Mutating a nanobody against a molybdopterin synthase sulfur carrier subunit

The starting design is a 122-residue nanobody that lays its CDR3 along a strand of the target, the molybdopterin synthase sulfur carrier subunit from Chloroflexota. Every structure here, and every gain, loss or lack of change, is estimated by computation rather than measured.

Target: MHLPAFCTPFGIIGGHQPPSRRVVLNITLRLFAGYRERVGQSVLELTMPDGATVGSVAQMVFERYPGLIGTPNALVIAVNQEYQQHDYALSDGDEVALIPPVSGGRDD

Starting nanobody: QVQLQESGGGLVQAGGSLRLSCAASGTTSIIAIMGWYRQAPGKEREFVATITSGGSANYADSVKGRFTISRDNAKNTVYLQMNSLKPEDTAVYYCAVFTIRPLGSSDANSYWGQGTQVTVSS

This is the structural model for those sequences.
Amino acid sequence: MHLPAFCTPFGIIGGHQPPSRRVVLNITLRLFAGYRERVGQSVLELTMPDGATVGSVAQMVFERYPGLIGTPNALVIAVNQEYQQHDYALSDGDEVALIPPVSGGRDD
Amino acid sequence: QVQLQESGGGLVQAGGSLRLSCAASGTTSIIAIMGWYRQAPGKEREFVATITSGGSANYADSVKGRFTISRDNAKNTVYLQMNSLKPEDTAVYYCAVFTIRPLGSSDANSYWGQGTQVTVSS
Repeated sequence: MHLPAFCTPFGIIGGHQPPSRRVVLNITLRLFAGYRERVGQSVLELTMPDGATVGSVAQMVFERYPGLIGTPNALVIAVNQEYQQHDYALSDGDEVALIPPVSGGRDD
Repeated sequence: QVQLQESGGGLVQAGGSLRLSCAASGTTSIIAIMGWYRQAPGKEREFVATITSGGSANYADSVKGRFTISRDNAKNTVYLQMNSLKPEDTAVYYCAVFTIRPLGSSDANSYWGQGTQVTVSS
């Protein structure tokens, strides 16, 4: 497939730079219910090393905010509104939602 | 602002060892993830190793078994012990830190050092 040089989708842009490999992922983290209340924010911003997974986000959050209910290894997590396993590899710009467990019997 | 100070780079013969250090200052308490990246001439910056505040480490395949990352949480300092060095390890080594912040915070959520040169001669 060939694209003409003058008909590229990028148009005329001064200072065009070729795509570079990302070493850092920018992740938006959404907190709901008890997590939002304990952290005091509904949205957090974080960076992760390239190669980070859903599970690594969960670990990072629990280390930063001790006392969240549940365990990071078992937490239900959505990426861009779809549930994912903890070994799911994240991409730059992903929106991650942590789903707190049902609170009965674990609330202190 | 977080400030990062790398040290320990230098010239070493193949098979030798070096230990890099990076101290983070100007921050509150424990930094969530600290790590090392490297950039050889004409190449993209690449991952070397990371370590969490809890001590969990990850390594690039190319350095597994030769490099060991560690940290001292009380000093917010990360170390990289580099053994069995090869000419292919020649690069500028950068310290990096990764944090979490509320939306709208003025703090950056990642910081990078200025780098320390490691040169491995044959």

Numbering is sequential along each chain, not by an antibody scheme. In CDR3, Arg101 and Leu103 pair their backbones with target Glu45 and Val43, and Arg101 also forms a salt bridge with Glu45. Binder Ile100 sits between the strand's Leu44 and Leu46 and a target helix bearing Met60, Val61 and Arg64. CDR1 and CDR2 touch that helix, while framework Tyr37 and Trp112 rest on target Val23.

What does P102N/L103S do in CDR3?

Result: This candidate is computed to be strongly unfavorable, with no reliable pose. Pro102 originally rests on target Gln41, and Leu103 on target Val43 and Glu45. Losing proline's rigidity or leucine's bulk could loosen the loop, but the mutations cannot be judged separately.

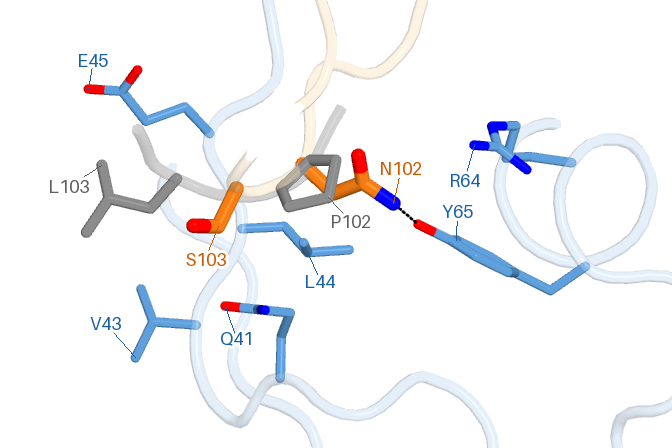
P102N/L103S near target Gln41, Val43 and Glu45, with old side chains gray, new ones orange and target residues blue. The close-ups each come from a single predicted structure, whose polar contacts are dashed; the description keeps to bonds found in a majority of the models.

How does I100V fare in CDR3?

Result: It is computed to be highly unfavorable and cannot be placed confidently. Ile100 fills a largely hydrophobic pocket formed by target Leu44, Leu46, Met60, Val61 and Arg64. Valine is just one carbon smaller, which suggests that the pocket needs a close fit.

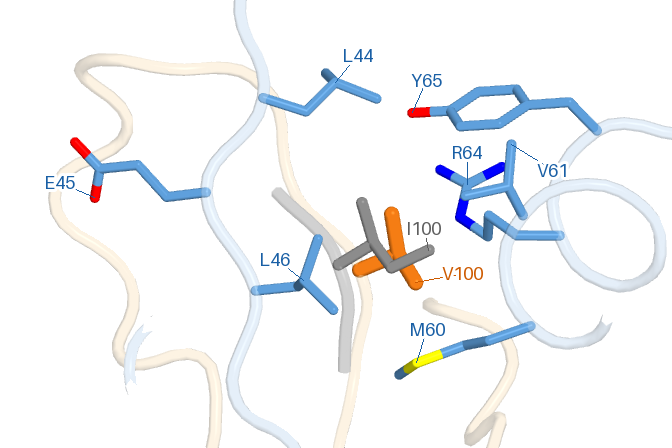
I100V, laid onto the earlier pose, among target Leu44, Leu46, Met60 and Val61.

What about the aromatic pair I100W/R101Y?

Result: The pair is computed to be very unfavorable, again without a dependable pose. Tryptophan may overfill the pocket, and tyrosine cannot reproduce Arg101's salt bridge with target Glu45. Either could be responsible.

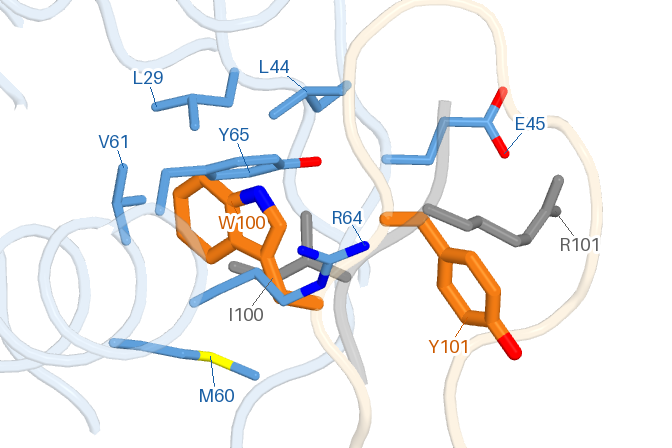
I100W/R101Y, laid onto the earlier pose, near target Leu44, Glu45 and Met60.

What follows from S53R/L103R, in CDR2 and CDR3?

Result: The candidate is computed to be strongly favorable and becomes the running best. Arg103 keeps the backbone bond and packing with target Val43 and adds a salt bridge to target Glu45, despite the positive target Arg30 nearby. Arg53 gives up serine's hydrogen bond to target Glu63 and approaches the like-charged target Arg64. The new bridge is a plausible cause, though both mutations arrive together and the pose shifts.

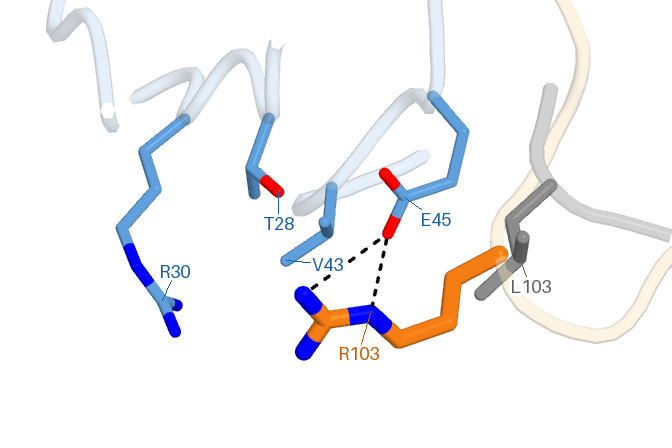
L103R beside target Arg30, Val43 and Glu45.

With both arginines carried forward, how does R103Q/N109H compare?

Result: It is computed to be sharply unfavorable, and no convincing pose emerges. Glutamine lacks the charge to pair with target Glu45. Histidine replaces CDR3's Asn109, which hydrogen-bonds to target Asn26 and Thr47, so either site could be at fault.

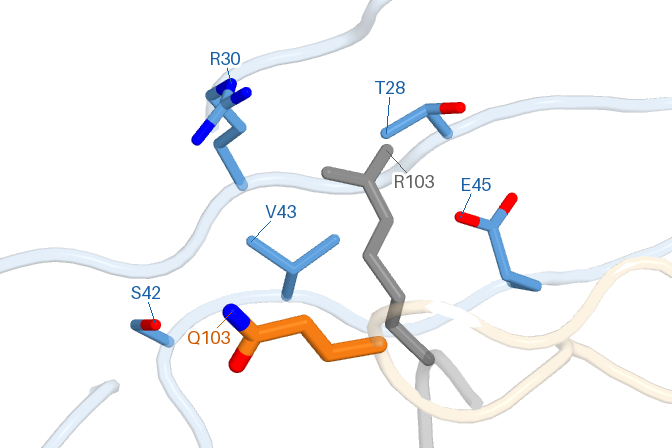
R103Q, laid onto the earlier pose, near target Arg30, Val43 and Glu45.

What is the effect of A32L in CDR1?

Result: The mutation is computed to be about neutral, so Ala32 stays. Leucine extends the contact with target Met60 to Glu63 and Arg64, but the pose moves and binder Asn109 stops packing against target Thr47. These changes may offset each other.

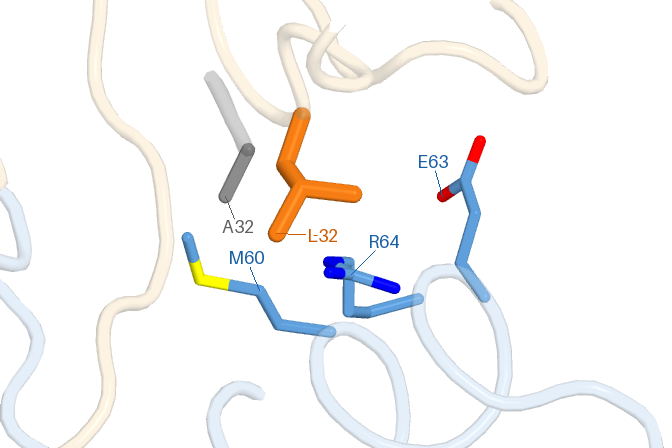
A32L against target Met60, Glu63 and Arg64.

How does I30S/T52S, in CDR1 and CDR2, turn out?

Result: This candidate is computed to be favorable and is the new running best. Position 30 has no lasting target contact before or after, and Ser52 keeps threonine's hydrogen bond to target Glu63. As the pose adjusts, binder Arg53 meets Glu63, binder Arg101 hydrogen-bonds to target Thr47, and framework Glu44 touches target Ser20. The benefit may therefore be indirect, and neither mutation can be credited alone.

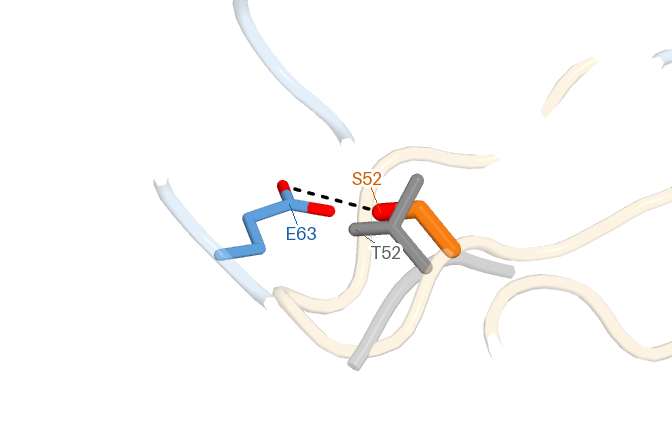
T52S beside target Glu63.

Keeping both serines, what does G54R/R103L do?

Result: The computed effect is heavily unfavorable. In CDR2, Gly54's backbone hydrogen bond to target Glu63 gives way to simple packing by arginine. Leu103 still pairs with target Val43 but cannot form the salt bridge to target Glu45. Either lost polar contact could matter.

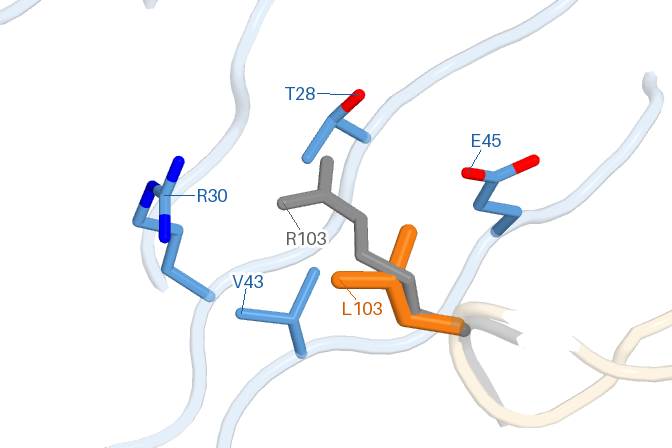
R103L near target Arg30, Val43 and Glu45.

What happens with T99V/N109K in CDR3?

Result: These mutations are computed to be strongly unfavorable. Thr99 pairs backbones with target Thr47, and Asn109 hydrogen-bonds to target Asn26 and Thr47, whereas valine and lysine only graze the area. Valine has no hydroxyl and lysine is much longer than asparagine, so either may unsettle this polar patch.

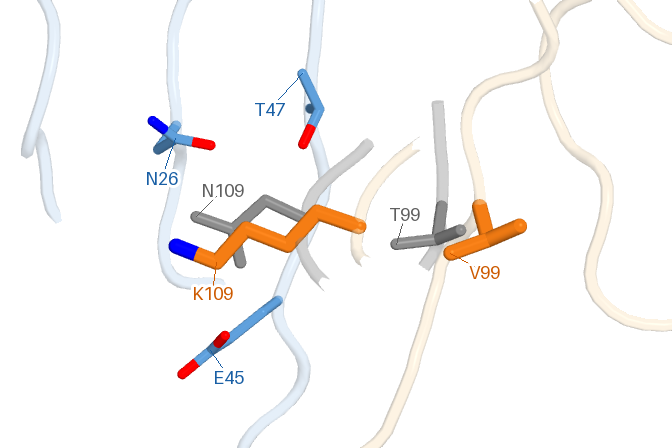
T99V/N109K near target Asn26, Glu45 and Thr47.

How does R53Y compare in CDR2?

Result: It is computed to make little difference, and Arg53 stays. Tyrosine still lies against target Arg64 and removes the like-charge pairing, but it loses target Glu63, while binder Ala32 and Ile100 leave target Met60. A positive charge appears unnecessary here.

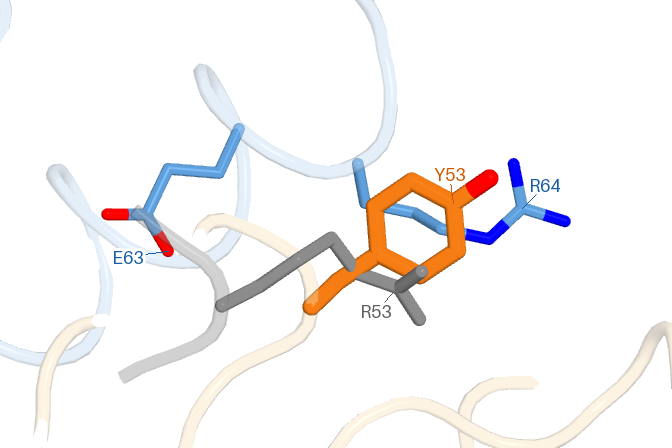
R53Y next to target Glu63 and Arg64.

What comes of A32W/R101S, in CDR1 and CDR3?

Result: The candidate is computed to be very unfavorable. Trp32 reaches beyond target Met60 to Met48, Pro49 and Ser56, hydrogen-bonding to the Ser56 backbone. The pose shifts, however, and Ser101 loses arginine's bonds to target Glu45 and Thr47. The added surface apparently cannot make up for broken strand pairing, which either mutation might cause.

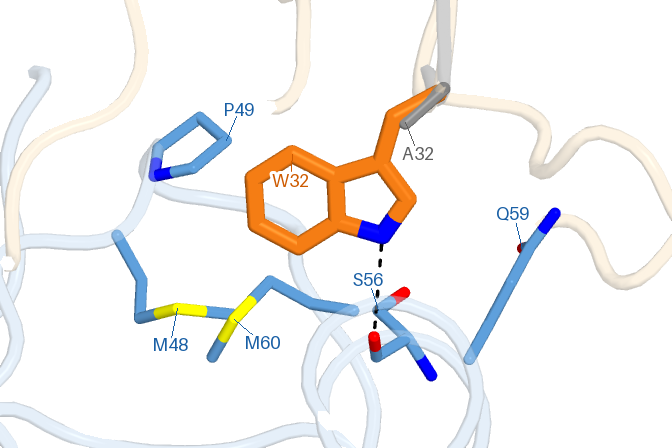
A32W near target Met48, Pro49, Ser56 and Met60, with the old binder laid onto the new pose.

What does R103Q do by itself?

Result: Alone, it is computed to be strongly unfavorable. Glutamine preserves the backbone bond and packing with target Val43 but loses the salt bridge to target Glu45. This is the clearest evidence that the bridge outweighs any repulsion from target Arg30, and it fits the candidates carrying leucine or serine here.

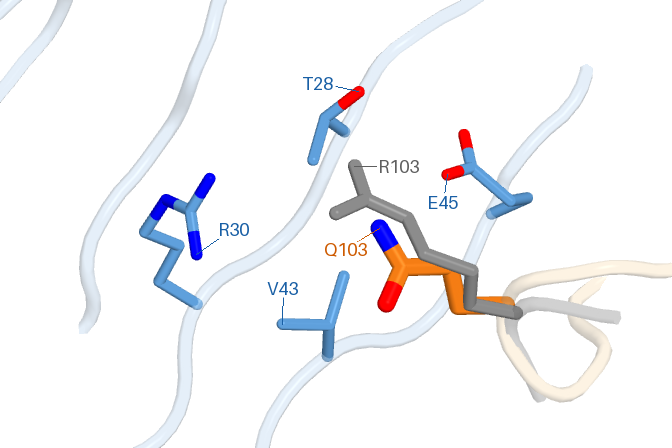
R103Q near target Arg30, Val43 and Glu45.

How does CDR3 respond to T99G/N109P?

Result: The change is computed to be markedly unfavorable. Gly99 keeps the backbone pairing with target Thr47, but Pro109 loses asparagine's hold on target Asn26 and Thr47. Proline has no backbone NH to donate and glycine adds flexibility, so both could contribute.

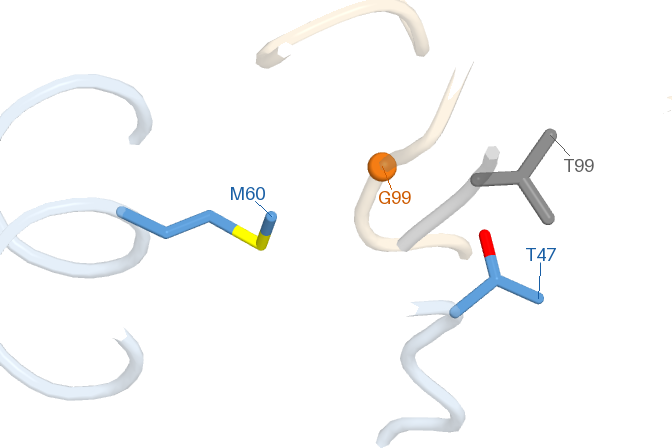
T99G near target Thr47 and Met60.

What about Y111V, at the end of CDR3?

Result: This mutation is computed to be favorable and joins the running best. Neither side chain touches the target consistently. Elsewhere, binder Thr99 gains a hydrogen bond to target Thr47, Ser110 packs against Thr47, and Ile100 reaches target Val61, while some other packing is lost. Valine's preference for extended backbones may help seat the loop, but no direct contact explains the gain.

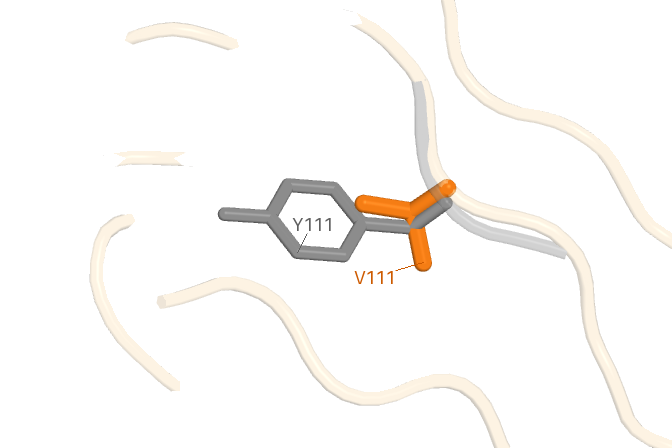
Y111V, with no target residue close enough to draw.

With Val111 in place, how does I100G/S110N fare?

Result: It is computed to be severely unfavorable, leaving no trustworthy pose. Glycine removes the side chain that fills the target pocket, and asparagine enlarges Ser110, which lies against target Val24 and Thr47. The earlier valine result makes position 100 the likelier cause, without clearing S110N.

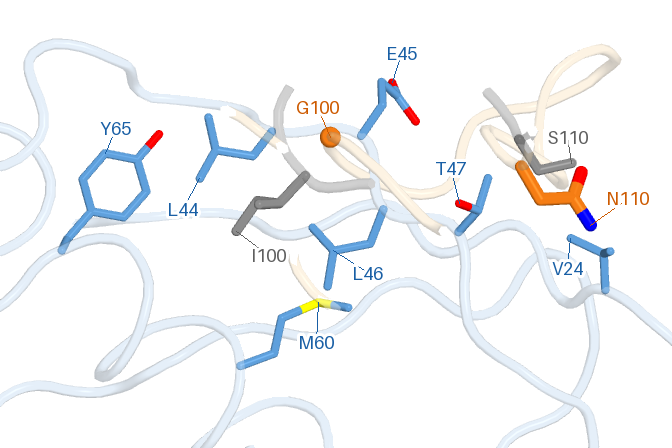
I100G/S110N, laid onto the earlier pose, near target Val24, Leu44, Leu46 and Thr47.

What is the outcome of R53Y/T99N?

Result: The pair is computed to be unfavorable. Tyr53 scarcely reaches target Glu63. Asn99 retains the backbone bonds to target Thr47 but loses threonine's side-chain bond, and binder Arg103 no longer pairs with target Val43. R53Y was neutral on an earlier running best, which points tentatively to T99N.

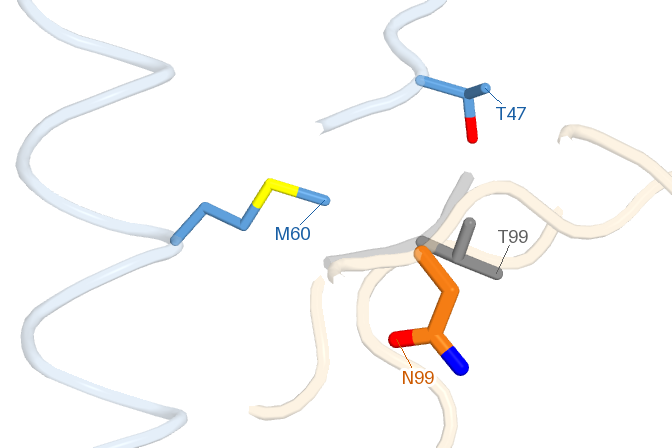
T99N near target Thr47 and Met60.

The best design overall carries I30S/T52S/S53R/L103R/Y111V. It is computed to be much more favorable than the start, with a confidently predicted interface.

Final nanobody: QVQLQESGGGLVQAGGSLRLSCAASGTTSSIAIMGWYRQAPGKEREFVATISRGGSANYADSVKGRFTISRDNAKNTVYLQMNSLKPEDTAVYYCAVFTIRPRGSSDANSVWGQGTQVTVSS

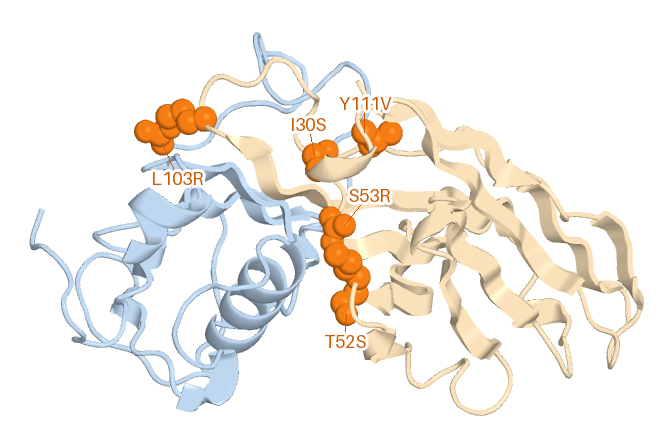
The final complex, with the target pale blue, the binder pale orange and side chains that differ from the start as orange spheres.

For this target, the predictions favor a CDR3 whose backbone at 99, 101 and 103 pairs with target Thr47, Glu45 and Val43. Its best-supported side chains are a snug hydrophobic Ile100 between strand and helix, and a long, positive Arg103 reaching target Glu45. Small polar Thr99 and Asn109 suit the Thr47 patch, and Arg101 and Pro102 seem worth keeping, although these four change only in combinations. Binder Phe98 supplies aromatic packing on target Val24, Met48 and Pro49, but is never varied.

On the helix side, binder Ser52 and Gly54 hydrogen-bond to target Glu63, while position 32 tolerates leucine and position 53 tyrosine. Away from the contact surface, valine is preferred to tyrosine at 111. The predictions argue against resizing Ile100, removing the charge at 103, or adding bulk at the expense of strand pairing.